Fitting an antibody to a helical face of a Leuconostoc immunity protein

A helical surface that mixes nonpolar and polar side chains poses a chemical problem: a binder must cover the leucines and isoleucines without stranding the neighbouring serines, glutamines and arginines away from water. The target here, an immunity protein from Leuconostoc (possibly a single domain of it), presents such a surface, bordered by loops. All structures and outcomes below are computed rather than measured, so every statement about binding is a prediction.

The target sequence is: MRSAIKWYTGGQERGKAALELLTQLRQQVDGAEYVALQEILASYFKEIKTETGSIPLILSRMNLDISRVMINNHIVLPSDAQKTLKKLTELSQIRYGY

The starting antibody Fv is: VH: QVQLQESGPGLVKPSETLSLTCTVSGGSIDSYYKIWGWIRQPPGKGLEWIGSILGILGALYNPSLKSRVTISVDTSKNQFSLKMNSMTAADTAVYYCARLDPYADPDSNRTTGYYIAYWGQGTLVTVSS VL: QSALTQPPSVSGAPGQRVAISCTGSSANIGASDVVHWYQQLPRTAPKLLIYGNNNRPSGVPDRFSGSQSGTSASLVITGLQPEDEADYFCQSYDFSTASGVFGTGTKVTVL

Computed backbone of the complex, before any changes:
């Protein structure tokens, strides 16, 4: 049932999508200039995978930390990484139709 | 020094869409690495965060407004914009554009929110028939 | 719950000390452990006064200081001056709503 898919795909589906995008993003950013970003991505991958807290709250904090790390380190991403990161940050904006 | 200036209509009819633009001067808007936001203040009342755009990270919105707000950036004009649909009298306020800076907790070295480093001058938007 | 609680007004004579409380919840101040403060002079835009609990940007006198504990924070003005008459707003981040949250505002009157 369509409504059941929406309800069952809430935090768990968002978490799965985030792990896939984090894996993809970590592969797309290689080099010494990305070390700080890689550390944050790895930390959030572990936190999301272990489900130690609310997935929406974890994603909200992740967006803040990625923003800070990119600003503070003047990070310039390859174009494929930019697209992946945009999808990742938009995950916190997904609305579930209940 | 970075300066922000709002522009747009001062009067909007009920049910119509507000469109505001913030022009950034004294610095280049960078669609990837700067955080730009909108805040409003009803006359004689407090401040309400509307939303922010985090370059390539996308936009984050106040949940109470999220269904009718869009924030976008135009780097070629050194501007960012607010659109707010379905305006009502309750939306009458001074609207501020802003640059937001992330703040990291020194103990955890994790980001714990944003603060408003620079405010625009503000523009009054009145919603009236 | 969308606003942090501040007293509506406080007052003091020139040279005196005033304090402004800011009370939130475990979802905002209690989760972030961080509060920022803005000063809004009459008919002007707000300006950053204190960030990260007690950091003063350039140009803010050292008579302004802040602190945070638990779900609450405080802004203290020592040696109160006539130009300190303004509205003061605290601000934190609410992790449950993923949005910034402001205090209700406090008018400081210099007697």
């Amino acid at each position: 049932m369509r409504s059941a898919i929406k309800w069952y795909t809430g935090g768990q589906e968002r978490g799965k999508a985030a792990l896939e995008l984090l894996t993809q993003l970590r592969q797309q950013v290689d080099g010494a200039e990305y070390v700080a970003l890689q550390e944050i991505l790895a930390s959030y991958f572990k936190e999301i995978k272990t489900e130690t807290g609310s997935i929406p709250l974890i994603l909200s904090r992740m967006n803040l930390d990625i923003s800070r790390v990119m600003i503070n380190n003047h990070i310039v991403l390859p174009s494929d990484a930019q697209k992946t990161l945009k999808k990742l940050t938009e995950l916190s904006q997904i609305r579930y139709g209940y | 020094q970075v300066q922000l200036q709002e522009s747009g209509p001062g009067l909007v009819k009920p049910s119509e869409t507000l469109s505001l633009t913030c022009t950034v001067s004294g610095g280049s808007i960078d669609s990837y690495y700067k955080i730009w936001g909108w805040i409003r203040q009803p006359p004689g009342k407090g401040l309400e965060w509307i939303g922010s755009i985090l370059g390539i990270l996308g936009a984050l919105y106040n949940p109470s407004l999220k269904s009718r707000v869009t924030i976008s950036v135009d780097t070629s004009k050194n501007q960012f914009s607010l659109k707010m649909n379905s305006m009502t009298a309750a939306d009458t306020a001074v609207y501020y554009c802003a640059r937001l800076d992330p703040y990291a907790d020194p103990d955890s070295n994790r980001t714990t929110g944003y603060y408003i480093a620079y405010w625009g001058q503000g523009t009054l938007v009145t919603v009236s028939s | 719950q969308s606003a942090l609680t501040q007293p509506p007004s406080v007052s003091g004579a020139p040279g005196q000390r005033v304090a402004i409380s800011c009370t939130g919840s475990s979802a905002n101040i209690g989760a972030s452990d961080v509060v920022h403060w803005y000063q809004q002079l009459p008919r002007t835009a707000p300006k950053l006064l204190i960030y990260g609990n007690n950091n003063r940007p350039s140009g803010v006198p050292d008579r302004f200081s802040g602190s945070q504990s638990g779900t609450s924070a405080s802004l203290v003005i020592t040696g109160l001056q006539p130009e300190d008459e303004a509205d003061y707003f605290c601000q934190s981040y609410d992790f449950s709503t993923a949005s910034g949250v402001f205090g209700t505002g406090t008018k400081v009157t210099v007697l």

Binder residues carry the prefix H: or L: for the heavy or light chain, and unprefixed residues belong to the target. Numbering runs sequentially along each chain. Each step is compared with the baseline, the best design so far. The starting Fv cannot be placed on the target with confidence.

The first step, H:Y32R + H:Y33L in CDR-H1, leaves the ranking about where it was. Neither version has a reliable pose, so no contacts can be compared, and the baseline stands.

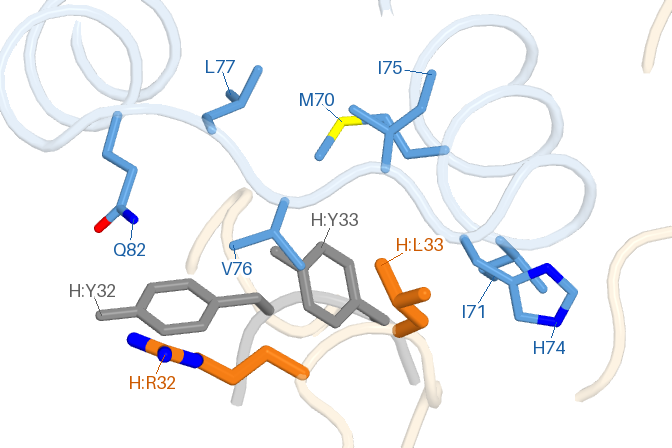
H:Y32R + H:Y33L near target Met70, His74 and Val76, with old side chains gray, new ones orange and target residues blue. Only one of the repeated predictions is pictured each time, with dashes for its possible hydrogen bonds; a bond that most other predictions lack is treated as absent in the text.

H:L57M, in CDR-H2, ranks higher and becomes the baseline. A credible pose appears, with H:Met57 lying against Asn63, Ile66, Ser67 and Leu85 and its backbone hydrogen-bonded to Thr89. The unbranched, flexible methionine plausibly fits among these helical residues more easily than a forked leucine.

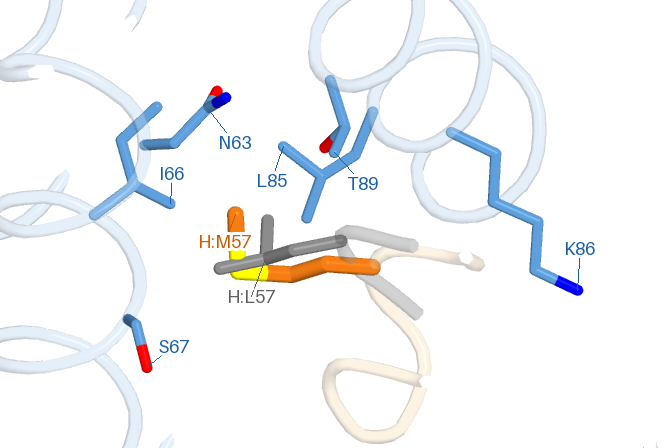
H:L57M with target Asn63, Ile66, Ser67, Leu85 and Thr89.

The combination H:Y32W + H:A59L + L:T97A is predicted to be harmful. H:Tyr32 rests on Val76 and hydrogen-bonds to the Leu77 backbone, whereas tryptophan, lacking the hydroxyl, only grazes Gln82. H:Leu59 in CDR-H2 reaches Gln93, but L:Ala97 in CDR-L3 loses the backbone bond to that residue. The whole pose shifts, and no single substitution can be blamed.

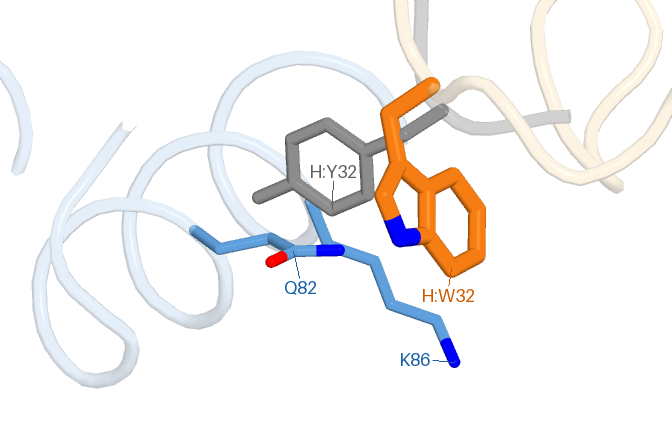
H:Y32W with target Gln82 and Lys86, the old binder overlaid on the new pose.

H:I56V makes no appreciable difference to the ranking and is not retained. Isoleucine at this CDR-H2 position touches Met70, Leu77 and Gln82, while the shorter valine keeps only Gln82. Those nonpolar contacts apparently contribute little at this stage.

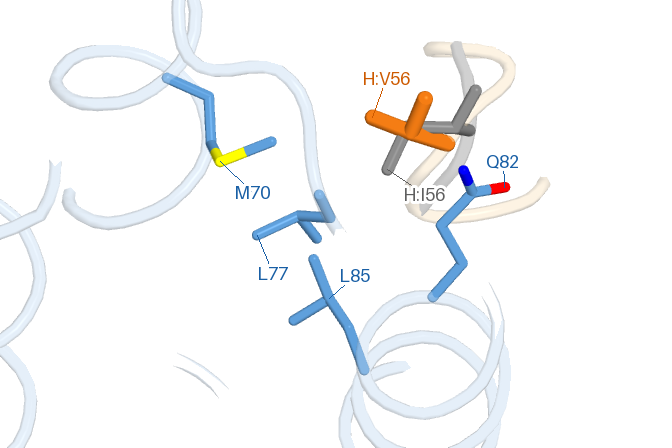
H:I56V with target Met70, Leu77, Gln82 and Leu85.

With H:Y61S + L:S96K, the design ranks lower. The backbone bond from H:61 to Gln93 survives, but that from L:Thr97 disappears. In CDR-L3, L:Ser96 skims Leu57, Ser60 and Ser92, and its replacement skims Leu57 and Arg95. A positive charge beside a leucine and an arginine may be unwelcome, although the pair does not isolate it.

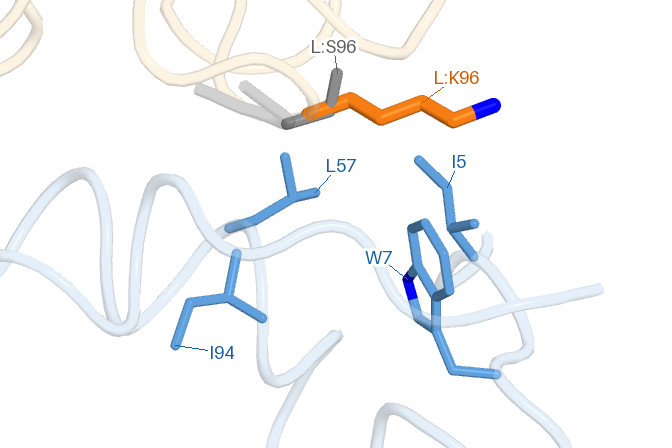
L:S96K with target Ile5, Trp7, Leu57 and Ile94.

H:Y33F + H:I35V + H:T112S is predicted to be harmless but brings no gain, so the baseline stays. Phenylalanine keeps the contact with His74 while giving up Met70, Ile71 and the tyrosine's hydrogen bonds to the His74 and Ile75 backbone. The other two positions remain marginal. New interactions elsewhere, including a salt bridge from H:Arg110 to Glu47, may offset the losses.

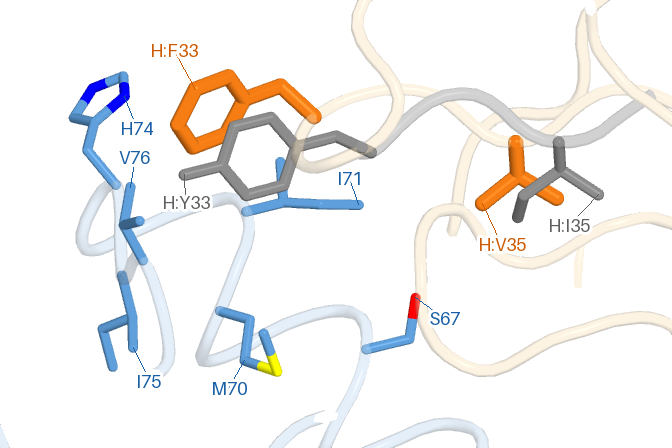
H:Y33F + H:I35V with target Ser67, Met70, Ile71, His74 and Ile75.

H:A104F, in CDR-H3, is predicted to be helpful and is carried forward. The alanine has no persistent partner, whereas phenylalanine lies against Arg68. An aromatic ring suits both the aliphatic stem and the cationic tip of arginine, which probably outweighs the lost backbone bond from H:Asn109 to the same residue.

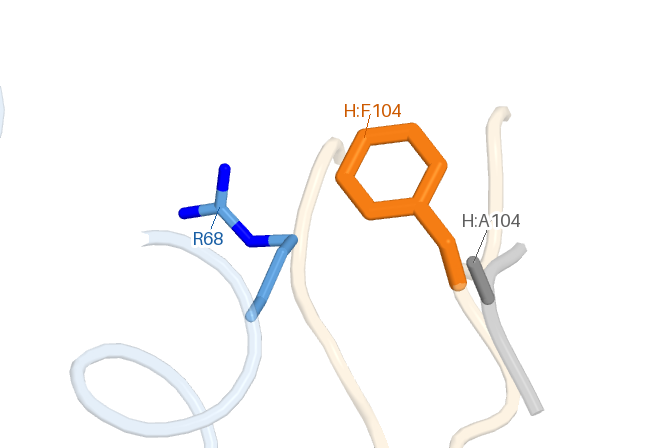
H:A104F with target Arg68.

Next, H:G55E + H:R110Y + L:Y93F ranks higher, and all three enter the baseline. H:Arg110 in CDR-H3 holds a positive charge close to Arg61, and tyrosine preserves the contact without that repulsion. H:Glu55 in CDR-H2 adds a backbone bond to Gln82, while L:Phe93 in CDR-L3 stays on Leu64. H:Ile35 and H:Leu54 also settle against Ile71, as H:Tyr32 and H:Tyr33 lose some contacts. Charge relief is an attractive explanation, but it is not tested alone.

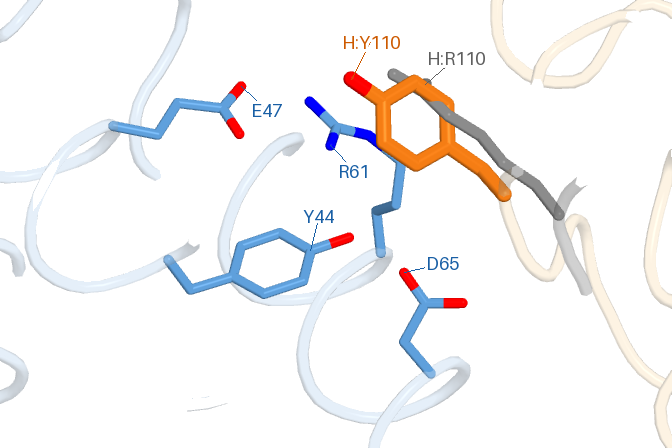
H:R110Y with target Tyr44, Glu47, Arg61 and Asp65.

H:Y33G + H:L60F + L:F93G ranks far lower, and the complex can no longer be modelled reliably. The glycines remove the rings that cover His74, Ile75 and Leu64, and they may also loosen their loops. Phenylalanine adds bulk where H:Leu60 meets Thr89 and Gln93. Any of these could contribute.

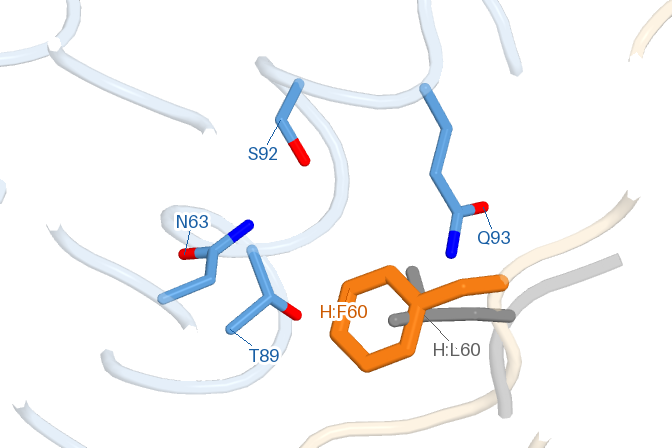
H:L60F with target Asn63, Thr89, Ser92 and Gln93.

Tried alone, H:A59L is predicted to be harmful. Alanine only brushes Thr89 and Gln93. The leucine variant gains a backbone bond to Gln93, but H:Glu55 and H:Tyr61 lose their backbone bonds and H:Leu60 leaves Thr89. The larger side chain seems to disturb the seating of CDR-H2, consistent with the earlier combination containing it.

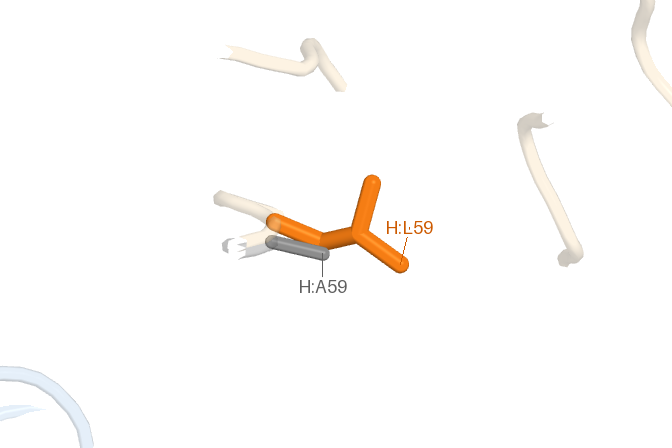
H:A59L, with no target residue near enough to be drawn.

The CDR-H3 set H:P102I + H:Y110D + H:Y114K ranks far below the baseline and yields no dependable pose. In the baseline, H:Pro102 covers Arg68 and Ile71, H:Tyr110 meets Arg61, and H:Tyr114 touches Leu64 and hydrogen-bonds to Ser67. Aspartate might seem a match for Arg61, but Glu47 and Asp65 are nearby, and lysine brings charge toward Leu64. Trading rings for charges is a plausible, unisolated cause.

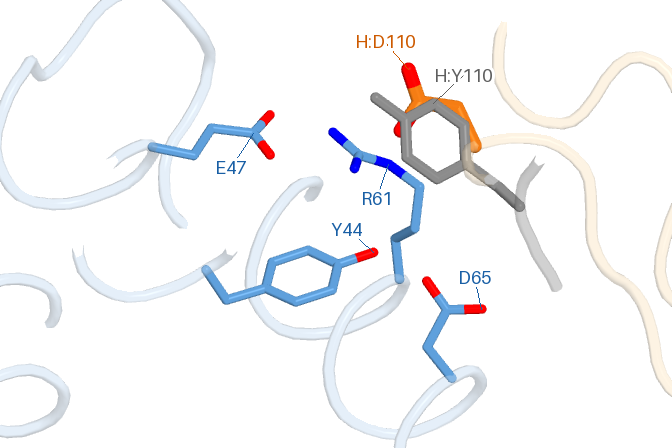
H:Y110D with target Tyr44, Glu47, Arg61 and Asp65, the variant overlaid on the earlier pose.

L:S96I + L:A98S, both in CDR-L3, ranks higher and is adopted. Isoleucine turns a glancing approach to Leu57 into proper nonpolar contact. Where alanine simply rests on Ser92, L:Ser98 hydrogen-bonds to Ser60 and Ser92, with a backbone bond to Gln93. Each side chain now matches the polarity of its partners, so both may contribute.

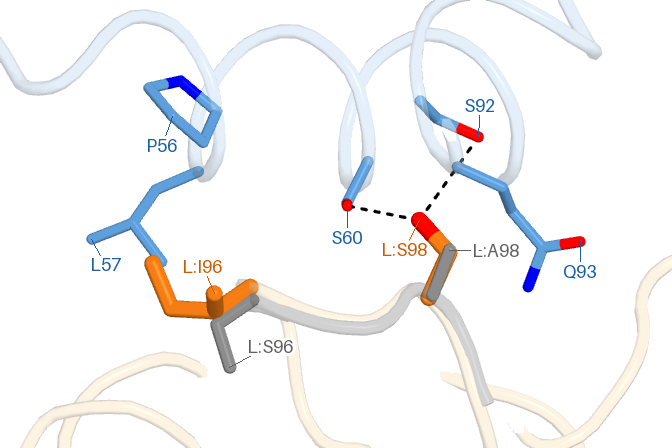
L:S96I + L:A98S with target Leu57, Ser60, Ser92 and Gln93.

H:M57H is predicted to be strongly harmful. Histidine touches the same residues as methionine and even forms hydrogen bonds to Ser67 and Thr89, although H:Leu60 loses Thr89 and L:Ser98 loses its backbone bond to Gln93. These changes hardly explain so large a fall. A rigid, polar ring may be costly to bury beside Ile66 and Leu85.

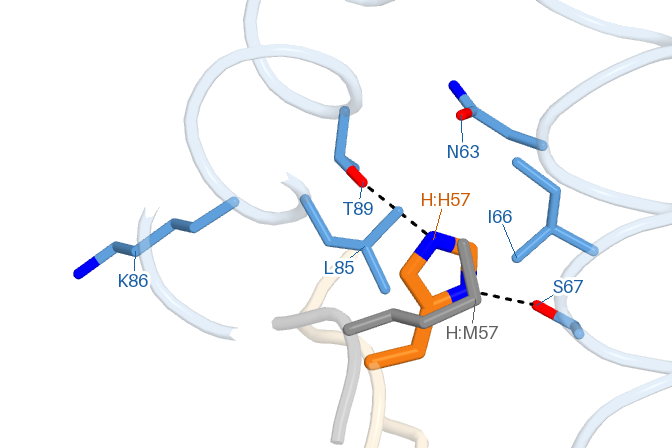
H:M57H with target Asn63, Ile66, Ser67, Leu85 and Thr89.

H:P102L + H:Y114M + L:V34T earns a higher ranking and becomes the baseline. H:Leu102 keeps Arg68 and exchanges Ile71 for Ser67. H:Met114 still covers Leu64 without the tyrosine's bond to Ser67, and L:34 in CDR-L1 has no lasting contact in either form. H:Asp30 and H:Tyr33 gain hydrogen bonds to His74, while H:Glu55 loses its bond to Gln82. The gain may reflect a small resettling of the loops; the direct contacts do not account for it.

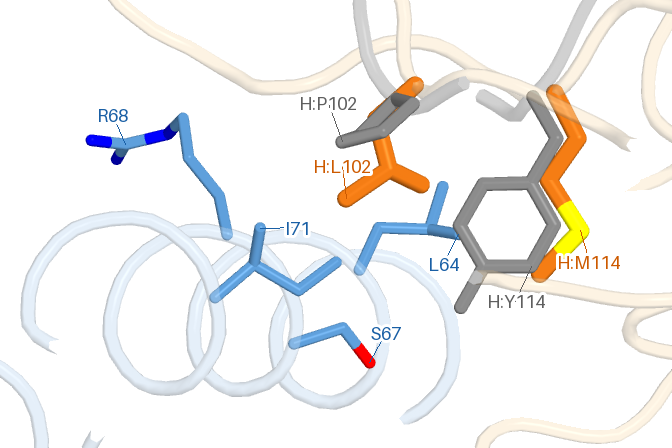
H:P102L + H:Y114M with target Leu64, Ser67, Arg68 and Ile71.

L:T97F is predicted to be neutral and is set aside. The backbone bond to Gln93 persists and the ring reaches Arg95, but L:Ser98 loses its close fit against Ser92. An aromatic group beside an arginine thus does not guarantee improvement.

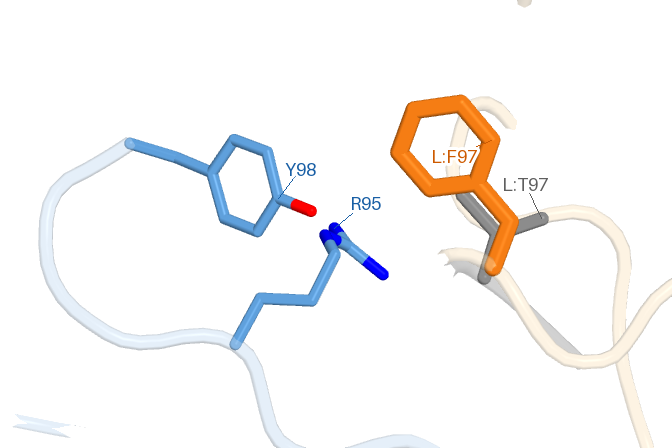
L:T97F with target Arg95 and Tyr98.

L:F93Y + L:F95T ranks lower. Either ring at L:93 contacts Leu64. L:Phe95, however, spans Leu57, Ser60, Arg61 and Leu64 and bonds to Ser60 through its backbone, whereas threonine retains only the packing with Leu57 and Ser60. Heavy-chain contacts with His74, Leu77 and Gln82 also lapse. Loss of the broad ring is the likelier cause, though the restored hydroxyl may share the blame.

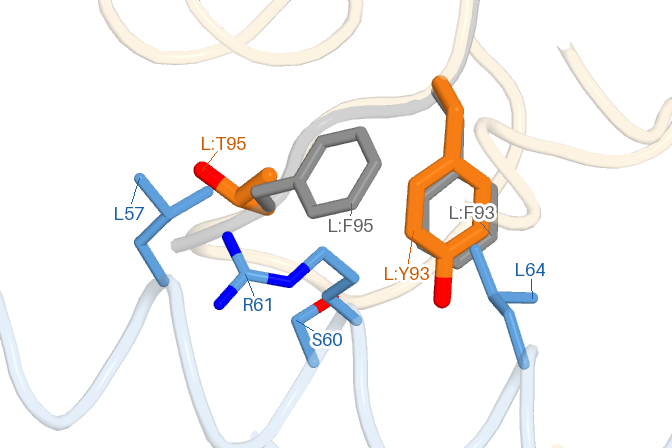
L:F93Y + L:F95T with target Leu57, Ser60, Arg61 and Leu64.

After H:Y61I the ranking is essentially unchanged, and the tyrosine stays. Isoleucine keeps the backbone bond to Gln93, as serine did earlier, amid minor rearrangements nearby. This position appears to engage the target mainly through its main chain.

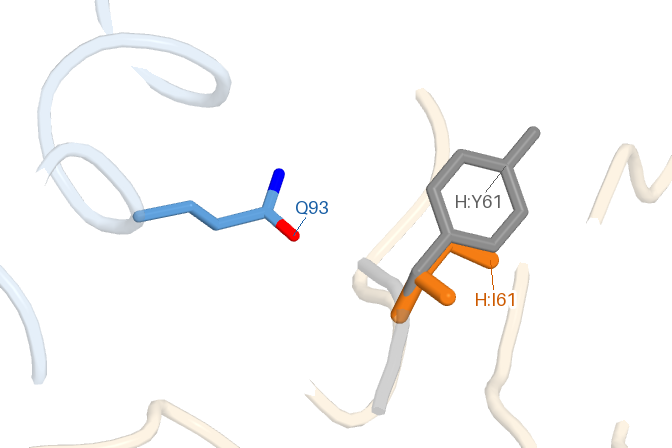
H:Y61I with target Gln93.

H:T112V + L:A27L + L:S98Y is predicted to be harmful. H:112 in CDR-H3 and L:27 in CDR-L1 remain only loosely in touch with Leu64 and Leu57, respectively. L:Tyr98 lies against Ser60, Asn63 and Leu64 but forfeits the serine's hydrogen bonds to Ser60, Ser92 and Gln93. The ring is probably too large for that polar niche, although some heavy-chain contacts with Leu77 and Gln82 are also lost.

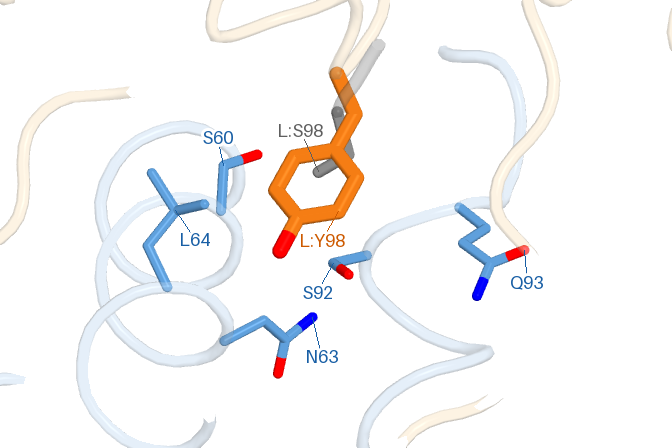
L:S98Y with target Ser60, Asn63, Leu64, Ser92 and Gln93.

The best design overall combines H:G55E + H:L57M + H:P102L + H:A104F + H:R110Y + H:Y114M with L:V34T + L:Y93F + L:S96I + L:A98S. It ranks far above the start and has a confidently predicted interface.

Its sequence is: VH: QVQLQESGPGLVKPSETLSLTCTVSGGSIDSYYKIWGWIRQPPGKGLEWIGSILEIMGALYNPSLKSRVTISVDTSKNQFSLKMNSMTAADTAVYYCARLDLYFDPDSNYTTGMYIAYWGQGTLVTVSS VL: QSALTQPPSVSGAPGQRVAISCTGSSANIGASDTVHWYQQLPRTAPKLLIYGNNNRPSGVPDRFSGSQSGTSASLVITGLQPEDEADYFCQSFDFITSSGVFGTGTKVTVL

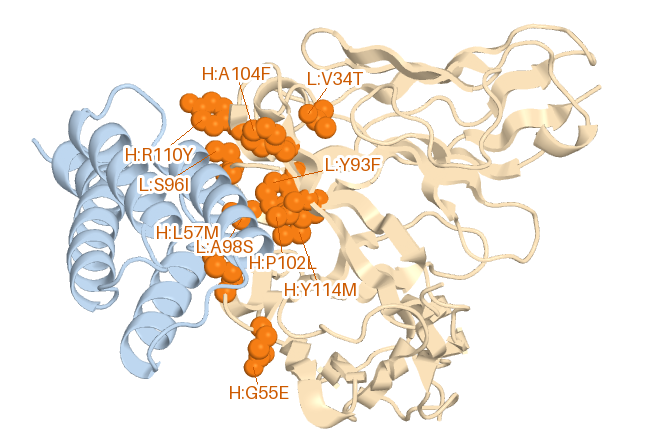
The final complex, with the target pale blue, the binder pale orange and side chains that differ from the start as orange spheres.

For this target, the predictions favor nonpolar cover along the helices, supported by well-placed hydrogen bonds. The clearest single-substitution evidence supports flexible methionine at H:57, beside Ile66 and Leu85, and phenylalanine at H:104, against Arg68. Combined substitutions suggest an uncharged ring at H:110 for Arg61, hydrophobic side chains at L:93, L:95 and H:114 around Leu64, an aliphatic residue at L:96 for Leu57, and a small hydroxyl at L:98 between Ser60 and Ser92. In the final model, H:Tyr33 holds the His74 loop, H:Thr111 hydrogen-bonds to Asp65 and Arg68, and H:61 and L:97 bond to Gln93 through their backbones while tolerating some side-chain variation.

The predictions disfavor histidine at H:57 and leucine in place of the small H:Ala59. Less certainly, they argue against new charges at H:110, H:114 or L:96, bulk at L:98, and replacing the interface rings with glycine or threonine. Added contacts appear useful only when the side chain suits its surroundings and leaves the neighbouring loops seated.